# Substitutions at an antibody interface with SdhE

The target was the FAD assembly factor SdhE from Alphaproteobacteria: MLNNLETRRKRLKFRAWRRGFREADLILGPFVDLHAQDFDAVQLDELEALLEFPDQDLYEWIVEKTVEPPEASGEILQQIRAFRDQVYMNLGEDHGG

The starting binder was an antibody Fv: VH: EVQLVQSGAEVKKPGSSVKVSCKASGGSINSPIVNWVRQAPGQGLEWMGGIFIVYGTANYAQKFQGRVTITADESTSTAYMELSSLRSEDTAVYFCARLTFSGGGITLIWGQGTMVTVSS VL: QSVLTQPPSASGTPGLRVTISCSGSSSNSDSFSINWYQHLPGTAPKLLIHSNDKRASGVPDRFSGSKSGTSASLAISGLQSEDEADYYCAAILILSARSVFGGGTKLTVL

Computed backbone of the complex, before any changes:
């Protein structure tokens, strides 16, 4: 039985922050926190499917280092890339490291 | 609605240390980022450092490097800031602030502040 | 040098309009999402504006924000005596877990 929308959103928020890959966590976590509240079931399906891909592959698609396969392509990935631009500009500020 | 509740005011002698706590309650905060910011009398808001709770890694302002330690206990939803080798110029109100996205932007939820007075 | 620069003080007349500027010192500040805080003595900072020009919940319409390039501005119309406070522009650098604050502007209502 599928979880209700609120349970799915909570799980997505938890998963997005805990990819084990800092740069991916800091794009996906904030993105999901900002937007998943407003996603319908179809959008949640697409986001859930994206989060099932290996973290390195997903990160490379987000930063457009490699081209995503058709099953990862879509509106949600495009929205994540738009958000990436804001996060990436923050990377260009004081990094400490 | 999420609330950040900080530990009470402290009076300290020069050369000692202070540890301030910041506990989140009253809602869900998914962001694992906490900042510590202080304001000395007549001064502006000054960022001291921030922590990524999930990784336990902290980033510190250069001014405080070596004197400040920021830690967190995810199981109790509590962050801590410890400042050592206190001086009179460390007299300030210390705020914790947690990154939040719930208002549609990239913003902070603030604790109520903790007054730390350093005097001999 | 501060990354975000504000005038240290401003003054305005009740019922009129005042603006407070915030200038970024680096080209990266062109891309900042600027927040504005009101800070009253003895309280935590209160969010007025986020995302350059979006009012936070419960903030009156007379507060507005704008940003053009590296310059941001807070405007307060219909100025009231209770608007006397410190005002800070700010940005958050997510990947360094860091908040950047301007030096603050002390607003006096005359």
């Amino acid at each position: 039985m599928l979880n209700n929308l609120e349970t799915r959103r909570k799980r997505l928020k938890f998963r997005a922050w805990r990819r084990g890959f800092r740069e991916a966590d800091l794009i996906l976590g904030p993105f999901v926190d900002l937007h998943a509240q407003d996603f319908d079931a179809v959008q949640l399906d697409e986001l859930e499917a994206l989060l099932e891909f290996p973290d390195q592959d997903l990160y490379e698609w987000i930063v457009e280092k490699t081209v995503e396969p058709p099953e990862a392509s879509g509106e949600i990935l495009q929205q994540i890339r738009a958000f990436r631009d804001q996060v990436y500009m923050n990377l260009g500020e004081d990094h400490g490291g | 609605e999420v609330q950040l509740v900080q530990s009470g005011a402290e009076v300290k002698k020069p050369g000692s240390s202070v540890k301030v706590s910041c506990k989140a309650s009253g809602g869900s905060i998914n962001s694992p980022i906490v900042n510590w910011v202080r304001q000395a009398p007549g001064q502006g808001l000054e960022w001291m450092g921030g922590i990524f709770i999930v990784y336990g890694t902290a980033n510190y302002a250069q001014k405080f490097q070596g004197r400040v330690t920021i830690t967190a206990d995810e199981s109790t939803s509590t962050a801590y800031m410890e400042l050592s080798s206190l001086r009179s110029e460390d007299t300030a109100v210390y705020f914790c602030a947690r990154l939040t996205f719930s208002g549609g932007g990239i913003t902070l939820i603030w604790g109520q502040g903790t007054m730390v007075t350093v005097s001999s | 040098q501060s990354v975000l620069t504000q005038p240290p003080s401003a003054s305005g007349t009740p019922g009129l309009r005042v603006t407070i500027s915030c200038s970024g010192s680096s080209s990266n500040s062109d891309s900042f999402s600027i927040n504005w805080y009101q800070h009253l003595p003895g309280t935590a900072p209160k969010l007025l504006i986020h995302s350059n020009d979006k009012r936070a919940s419960g903030v009156p319409d007379r507060f507005s924000g704008s940003k053009s390039g590296t310059s941001a501005s807070l405007a307060i119309s219909g100025l009231q005596s209770e608007d006397e406070a410190d005002y800070y522009c700010a940005a958050i650098l997510i990947l360094s877990a860091r908040s950047v604050f301007g030096g603050g502007t002390k607003l006096t209502v005359l």

In the starting model, the heavy chain covered a largely helical patch of SdhE that included Trp17, Arg22, Asp25, Leu26 and Pro30. The light chain shared this patch and reached on to target Val87 and Met89.

All structures and outcomes here were computed rather than measured, and real binding may differ. Numbering is sequential along each chain, and residues without a heavy-chain or light-chain label belong to the target. Each candidate was made from the parent sequence, the best design up to that point.

## The loops around the helical patch

The first candidate changed light-chain Ser33 to Asp and light-chain Leu93 to Asn. The serine had grazed target Gln86, while the leucine had no consistent partner. Predicted binding was reduced. The complex could not be modelled reliably, leaving the cause open.

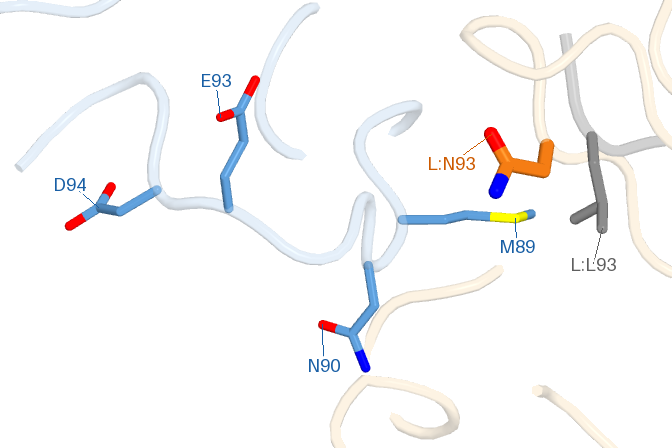
Light-chain Leu93 to Asn, with the old side chain gray, the new one orange, and target Met89, Asn90, Glu93 and Asp94 blue. Here and below, any dashes link polar atoms that lie close in one sampled model; the text follows the consensus of the predictions, so the two can differ.

Next came heavy-chain Ile33 to Arg and light-chain Ser96 to Arg, at positions that had brushed target Leu26 and Asp94, respectively. The result was a large predicted loss, with no dependable placement of the antibody. A charge beside hydrophobic Leu26 may have been costly, although either arginine could have been responsible.

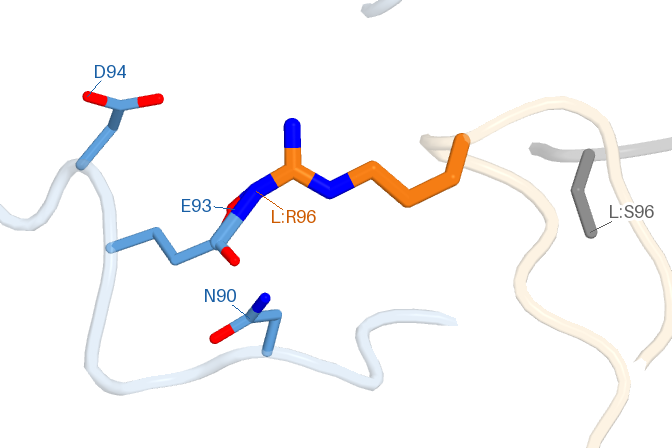
Light-chain Ser96 to Arg, with target Asn90, Glu93 and Asp94.

Heavy-chain Tyr55 to Leu was paired with light-chain Ser31 to Ala. The tyrosine had rested against target Arg22 and hydrogen-bonded to Asp25, and the serine had touched Met89. The pair was predicted to weaken binding sharply. The new geometry was uncertain, but leucine lacks tyrosine's ring and hydroxyl, a plausible handicap against these polar partners.

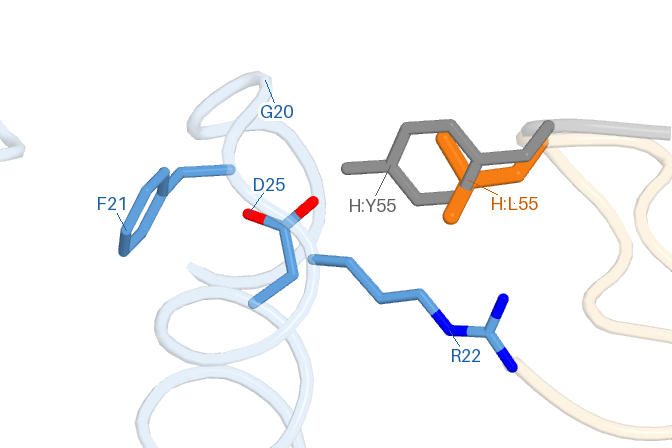
Heavy-chain Tyr55 to Leu, overlaid on the parent pose with target Gly20, Phe21, Arg22 and Asp25.

Another candidate combined heavy-chain Pro32 to Leu with light-chain Phe32 to Glu. The proline had lain against target Trp17, whereas the phenylalanine made no lasting contact. Predicted binding fell steeply, and no trustworthy complex emerged. Losing a rigid ring beside the tryptophan might have mattered, as might the added charge.

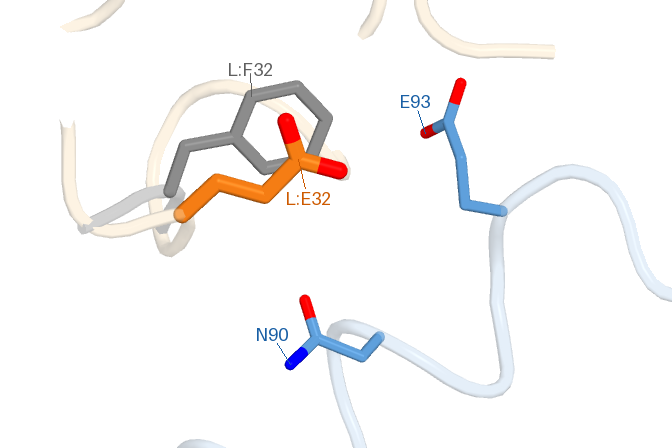
Light-chain Phe32 to Glu, overlaid on the parent pose with target Asn90 and Glu93.

## Light-chain CDR3 and the surrounding loops

Light-chain Arg98 to Asn altered a single residue with no stable target contact. It brought a large predicted loss and an uncertain pose. Direct contacts did not explain this result.

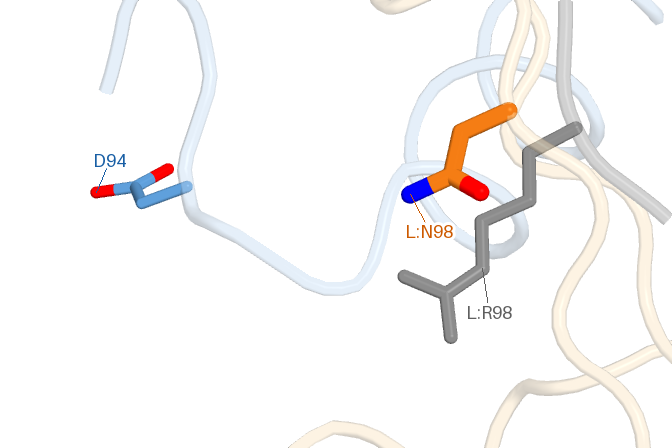
Light-chain Arg98 to Asn, with target Asp94.

Light-chain Ser31 to Arg and light-chain Ser96 to Gln replaced one serine lying against target Met89 and another just reaching Asp94. Predicted binding improved, and both substitutions entered the parent sequence. The arginine lightly touched Gln86 and Met89, the glutamine skimmed Met89, Asn90 and Leu91, and light-chain Ser26 gained a hydrogen bond to the Gly92 backbone. Longer polar side chains may together have engaged this target loop more readily.

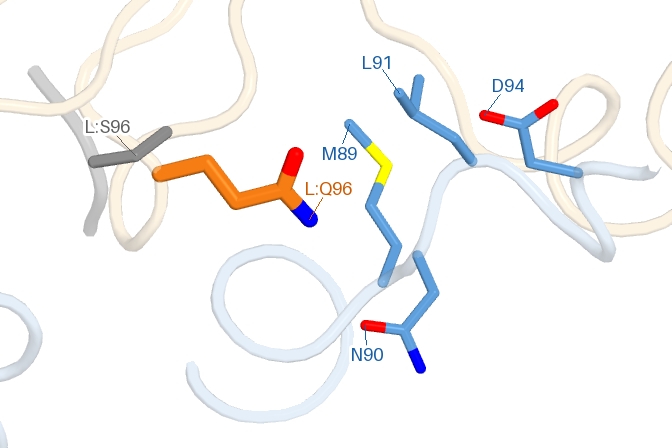
Light-chain Ser96 to Gln, with target Met89, Asn90, Leu91 and Asp94.

Heavy-chain Ser31 to Thr came with light-chain Leu95 to Pro. The serine had contacted target Trp17, and the leucine had nestled among Leu26, Val87 and Tyr88. This candidate was predicted to weaken binding. The threonine kept Trp17 and added a hydrogen bond to Asp33, but the proline only grazed Arg22, Leu26 and Tyr88. Lost hydrophobic packing probably outweighed the new bond.

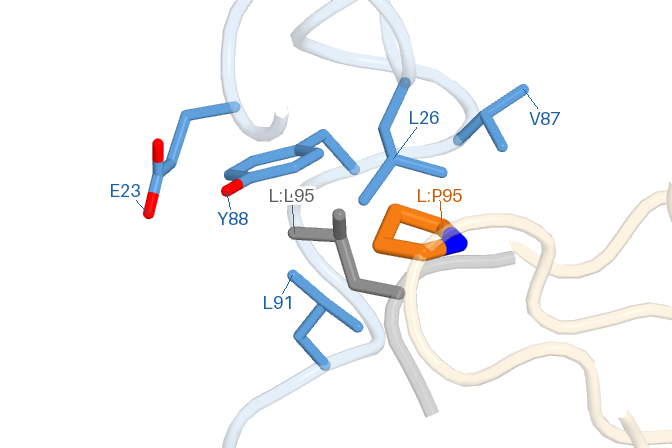
Light-chain Leu95 to Pro, with target Leu26, Val87 and Tyr88.

Light-chain Ala97 to Leu enlarged a residue that had no regular partner. It gave a predicted gain and was carried forward. The leucine made only glancing contact with target Arg22 and Leu26, but the antibody shifted: heavy-chain Ile33 met Trp17, and heavy-chain Phe52 gained Trp17 and Asp25. That repositioning may explain the benefit, despite lost light-chain contacts with Asn90 and Gly92.

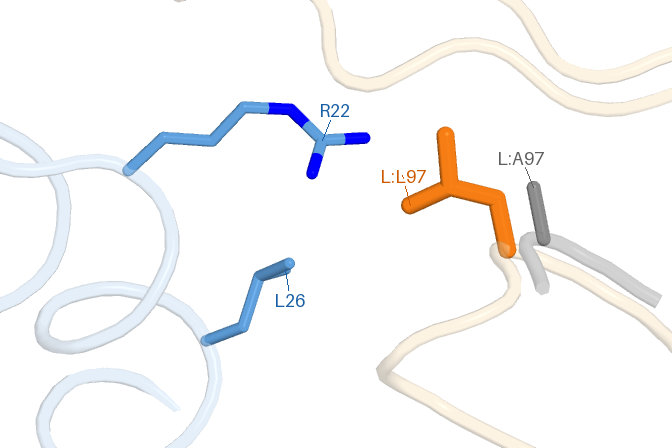
Light-chain Ala97 to Leu, with target Arg22 and Leu26.

## Heavy-chain CDR3 near target Leu34

One candidate combined heavy-chain Phe101 to Leu, heavy-chain Ile106 to His and light-chain Gln96 to His. The phenylalanine had spanned target Trp17, Pro30, Asp33 and Leu34, the isoleucine had met Leu34, and the glutamine had brushed Asn90 and Leu91. Predicted binding was greatly reduced.

The antibody adopted a different pose, with the leucine against Phe31, His35, Phe39 and Gln79. The heavy-chain histidine hydrogen-bonded to His35, and the light-chain one to Asn90 and Glu93. These bonds apparently could not replace the earlier fit.

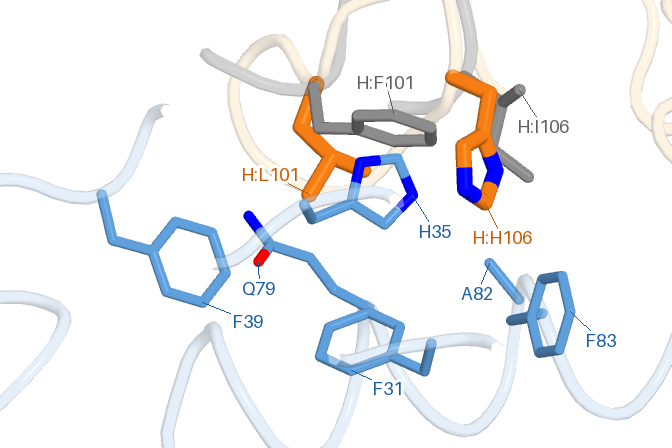
Heavy-chain Phe101 to Leu and heavy-chain Ile106 to His, with the parent overlaid on the new pose beside target Phe31, His35, Phe39 and Phe83.

Heavy-chain Ile106 to Trp changed that same Leu34 contact on its own. The predicted loss was large, and the antibody could not be placed with confidence. Tryptophan may have been too bulky for a space that suited a smaller aliphatic side chain.

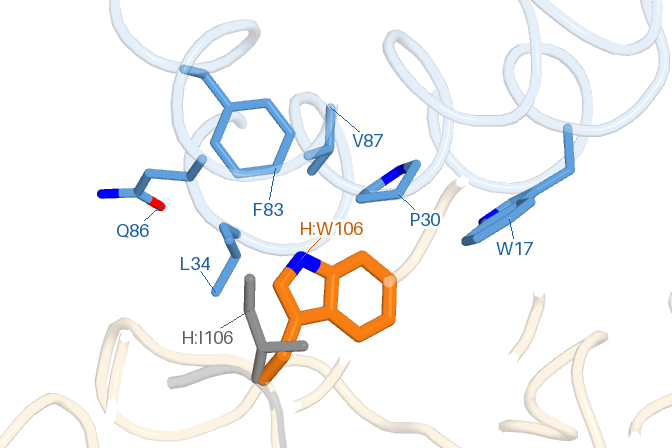
Heavy-chain Ile106 to Trp, overlaid on the parent pose with target Pro30, Leu34, Phe83 and Val87.

## The surface around target Val87 and Met89

Heavy-chain Asn30 to Ser, light-chain Phe32 to Val and light-chain Leu93 to Ala were tried together. The asparagine had no persistent contact, the phenylalanine had grazed target Met89, and the leucine had leaned on Leu91. The combination was predicted to strengthen binding and became the parent sequence.

In a shifted pose, the valine, the alanine and light-chain Val3 all settled against Met89, while the new serine just reached Asp33. Light-chain Ser26 and light-chain Ser27 gained hydrogen bonds to Asn90. Smaller side chains probably made room for the methionine, although no single substitution could be credited.

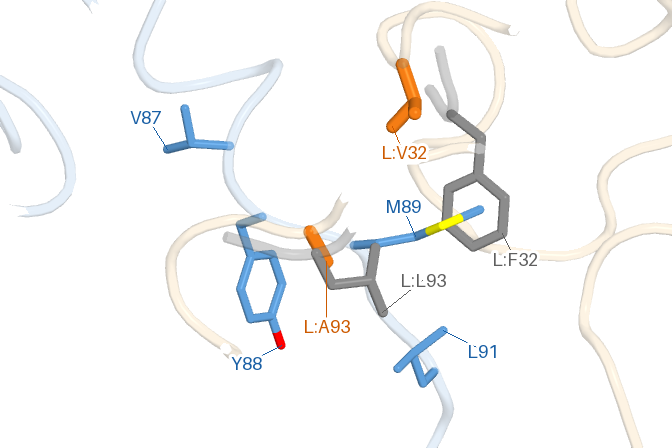
Light-chain Leu93 to Ala and light-chain Phe32 to Val, with target Val87, Tyr88, Met89 and Leu91.

The next candidate carried heavy-chain Phe52 to Leu, light-chain Ile92 to Tyr and light-chain Leu95 to Pro. The phenylalanine had covered target Trp17, Arg22, Asp25 and Leu26, and the isoleucine had skimmed Gln86. The leucine had contacted Leu26, Val87 and Tyr88, with a backbone hydrogen bond to Val87. Predicted binding dropped sharply.

The new heavy-chain leucine kept only Trp17 and Leu26, and the proline only Tyr88. A backbone bond from the tyrosine to Met89 seemingly could not offset the thinner packing.

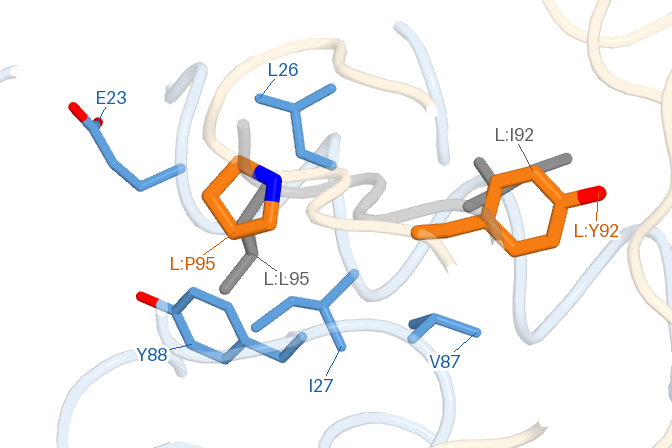
Light-chain Leu95 to Pro and light-chain Ile92 to Tyr, with target Leu26, Val87 and Tyr88.

Light-chain Arg31 to Pro, light-chain Ile94 to Leu and light-chain Gln96 to Glu followed. The arginine had formed a salt bridge with target Asp85, and the isoleucine had touched Pro30 and Val87, bonding to the latter's backbone. The glutamine had lain against Tyr88 and bonded to the Met89 backbone. The outcome was a predicted loss.

The proline met Met89 and the leucine kept its predecessor's packing, but those polar links disappeared. The glutamate also sat near Glu93, so repulsion may have added to the cost.

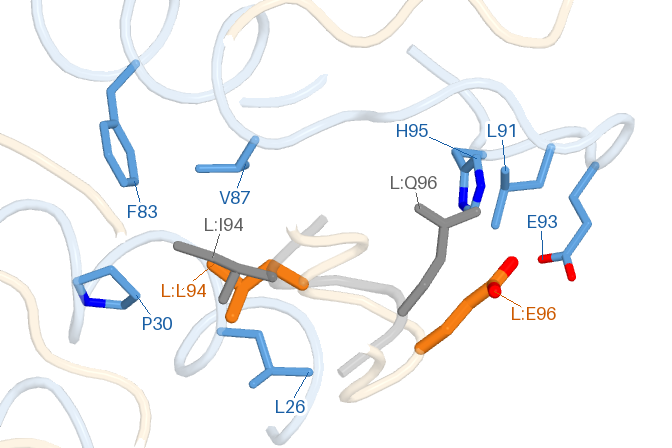
Light-chain Ile94 to Leu and light-chain Gln96 to Glu, with target Pro30, Val87 and Glu93.

Heavy-chain Ser31 to Thr and light-chain Ile92 to Tyr changed two lightly engaged residues, the serine beside target Trp17 and Asp33 and the isoleucine beside Gln86. Predicted binding was reduced. The threonine rested on Trp17, while the tyrosine met Val87 and made a backbone bond with Met89. However, light-chain hydrogen bonds to Gln86, Val87 and Asn90 were lost or rearranged, suggesting that the new contacts came at their neighbours' expense.

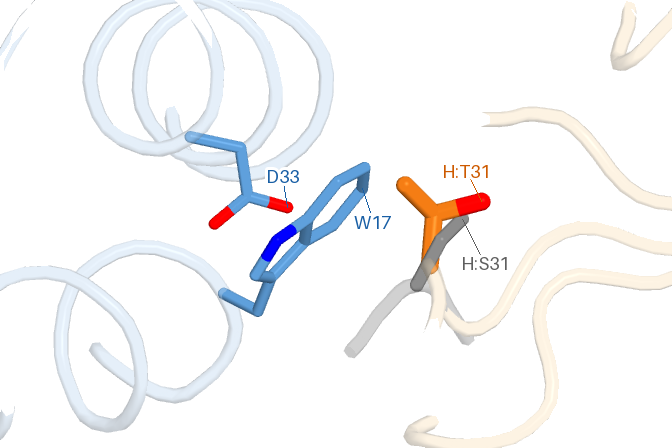
Heavy-chain Ser31 to Thr, with target Trp17 and Asp33.

## Light-chain position 95, between target Leu26 and Tyr88

Heavy-chain Ile29 to Leu, at a position with no sustained contact, accompanied light-chain Leu95 to Pro, where the leucine had met target Leu26, Val87 and Tyr88. A large predicted loss followed. The new heavy-chain leucine stayed unengaged, and in a shifted pose the proline made only a backbone hydrogen bond to Arg22. The proline was the likelier cause.

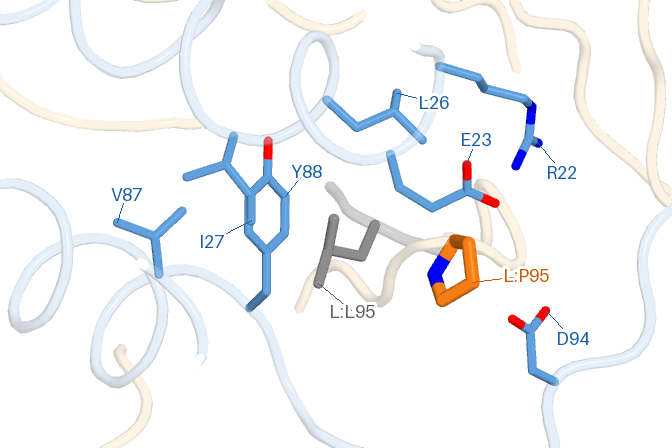
Light-chain Leu95 to Pro, with target Arg22, Leu26, Val87 and Tyr88.

Heavy-chain Phe101 to Leu, light-chain Ser26 to Gly and light-chain Leu95 to Phe came next. The old residues had respectively covered target Trp17, Pro30, Asp33 and Leu34, bonded to the Asn90 backbone, and bridged Leu26, Val87 and Tyr88. Predicted binding was essentially unchanged, and the parent sequence was retained.

The new phenylalanine preserved the packing and Val87 backbone bond at its position and also reached Glu23. The heavy-chain leucine lost only Trp17, which heavy-chain Leu99 picked up, and the glycine gave up the Asn90 bond. Gains and losses may have balanced.

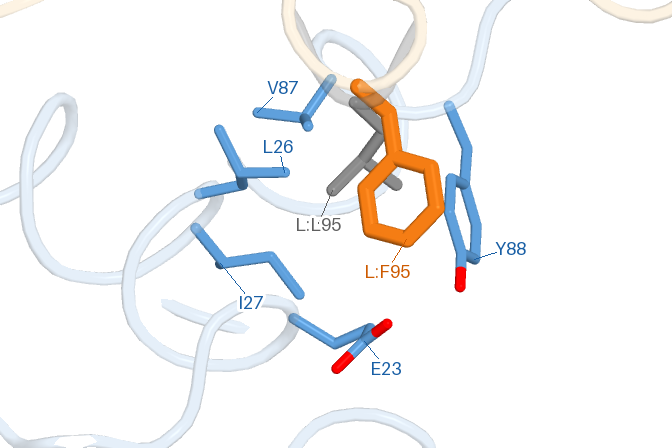
Light-chain Leu95 to Phe, with target Glu23, Leu26, Val87 and Tyr88.

Light-chain Leu95 to Pro was also made alone, replacing the residue that joined target Leu26, Val87 and Tyr88. It was predicted to weaken binding greatly. Those contacts gave way to a backbone bond with Arg22, and other light-chain bonds to Gln86 and Asn90 vanished. Proline is short, constrains the backbone and has no amide hydrogen to donate, any of which could have spoiled the fit against Val87.

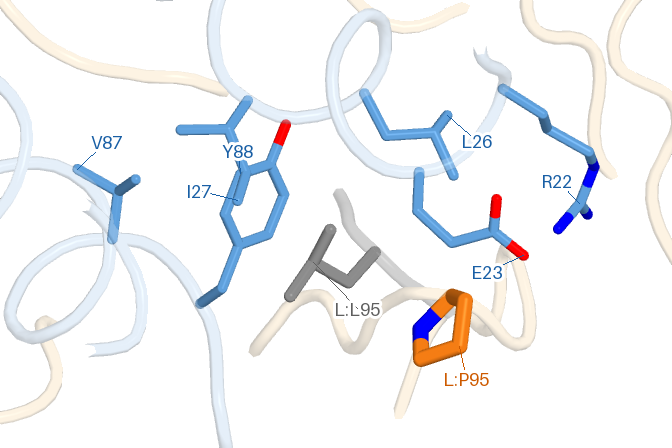
Light-chain Leu95 to Pro, with target Arg22, Glu23, Leu26, Val87 and Tyr88.

Heavy-chain Phe52 to Leu was paired with light-chain Leu95 to Pro. Both old residues had touched target Leu26, the first also reaching Trp17, Arg22 and Asp25, and the second Val87 and Tyr88. Predicted binding was much reduced. The new leucine held only Trp17 and Leu26, and the proline scarcely reached Leu26. Since proline alone had caused a large predicted loss, the heavy-chain contribution remained unclear.

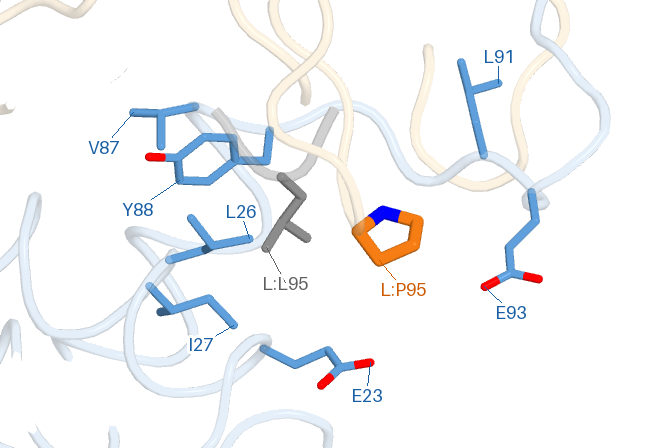
Light-chain Leu95 to Pro, with target Leu26, Val87, Tyr88 and Leu91.

## The whole interface

The best design, with a large predicted gain over the start, was: VH: EVQLVQSGAEVKKPGSSVKVSCKASGGSISSPIVNWVRQAPGQGLEWMGGIFIVYGTANYAQKFQGRVTITADESTSTAYMELSSLRSEDTAVYFCARLTFSGGGITLIWGQGTMVTVSS VL: QSVLTQPPSASGTPGLRVTISCSGSSSNSDRVSINWYQHLPGTAPKLLIHSNDKRASGVPDRFSGSKSGTSASLAISGLQSEDEADYYCAAIAILQLRSVFGGGTKLTVL

It carried heavy-chain Asn30 to Ser and five light-chain substitutions: Ser31 to Arg, Phe32 to Val, Leu93 to Ala, Ser96 to Gln and Ala97 to Leu. Its interface was modelled with confidence.

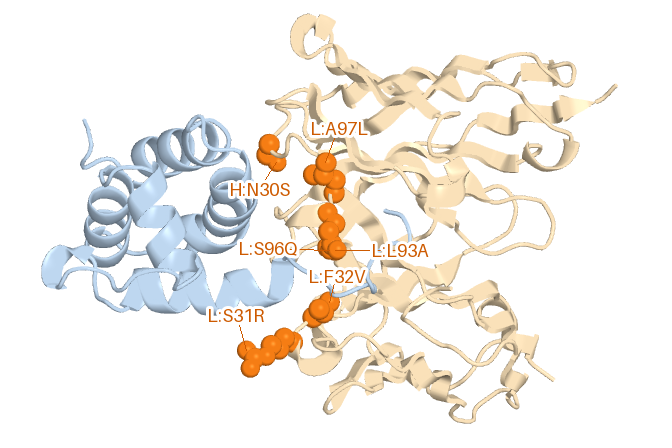
The final complex, with SdhE pale blue, the antibody pale orange and the side chains that differ from the start as orange spheres.

On the helical patch, the predictions favored designs with aromatic and hydrophobic cover. Heavy-chain Pro32, heavy-chain Phe52 and heavy-chain Phe101 gathered around target Trp17, while heavy-chain Tyr55 supplied a hydrogen bond to Asp25. Heavy-chain position 106 preferred isoleucine to tryptophan.

Around target Val87 and Met89, they favored a large hydrophobic residue at light-chain position 95, leucine or possibly phenylalanine, with its backbone bond to Val87 intact. Small nonpolar residues at light-chain positions 32 and 93 suited Met89. Polar partners completed the surface, with light-chain Arg31 meeting Asp85 and light-chain Gln96 bonding to the Met89 backbone, although these preferences came from combined substitutions.

The clearest things to avoid, each predicted to be costly alone, were proline at light-chain position 95, tryptophan at heavy-chain position 106 and asparagine in place of light-chain Arg98. More tentatively, the predictions also disfavored a negative charge at light-chain position 96, close to target Glu93.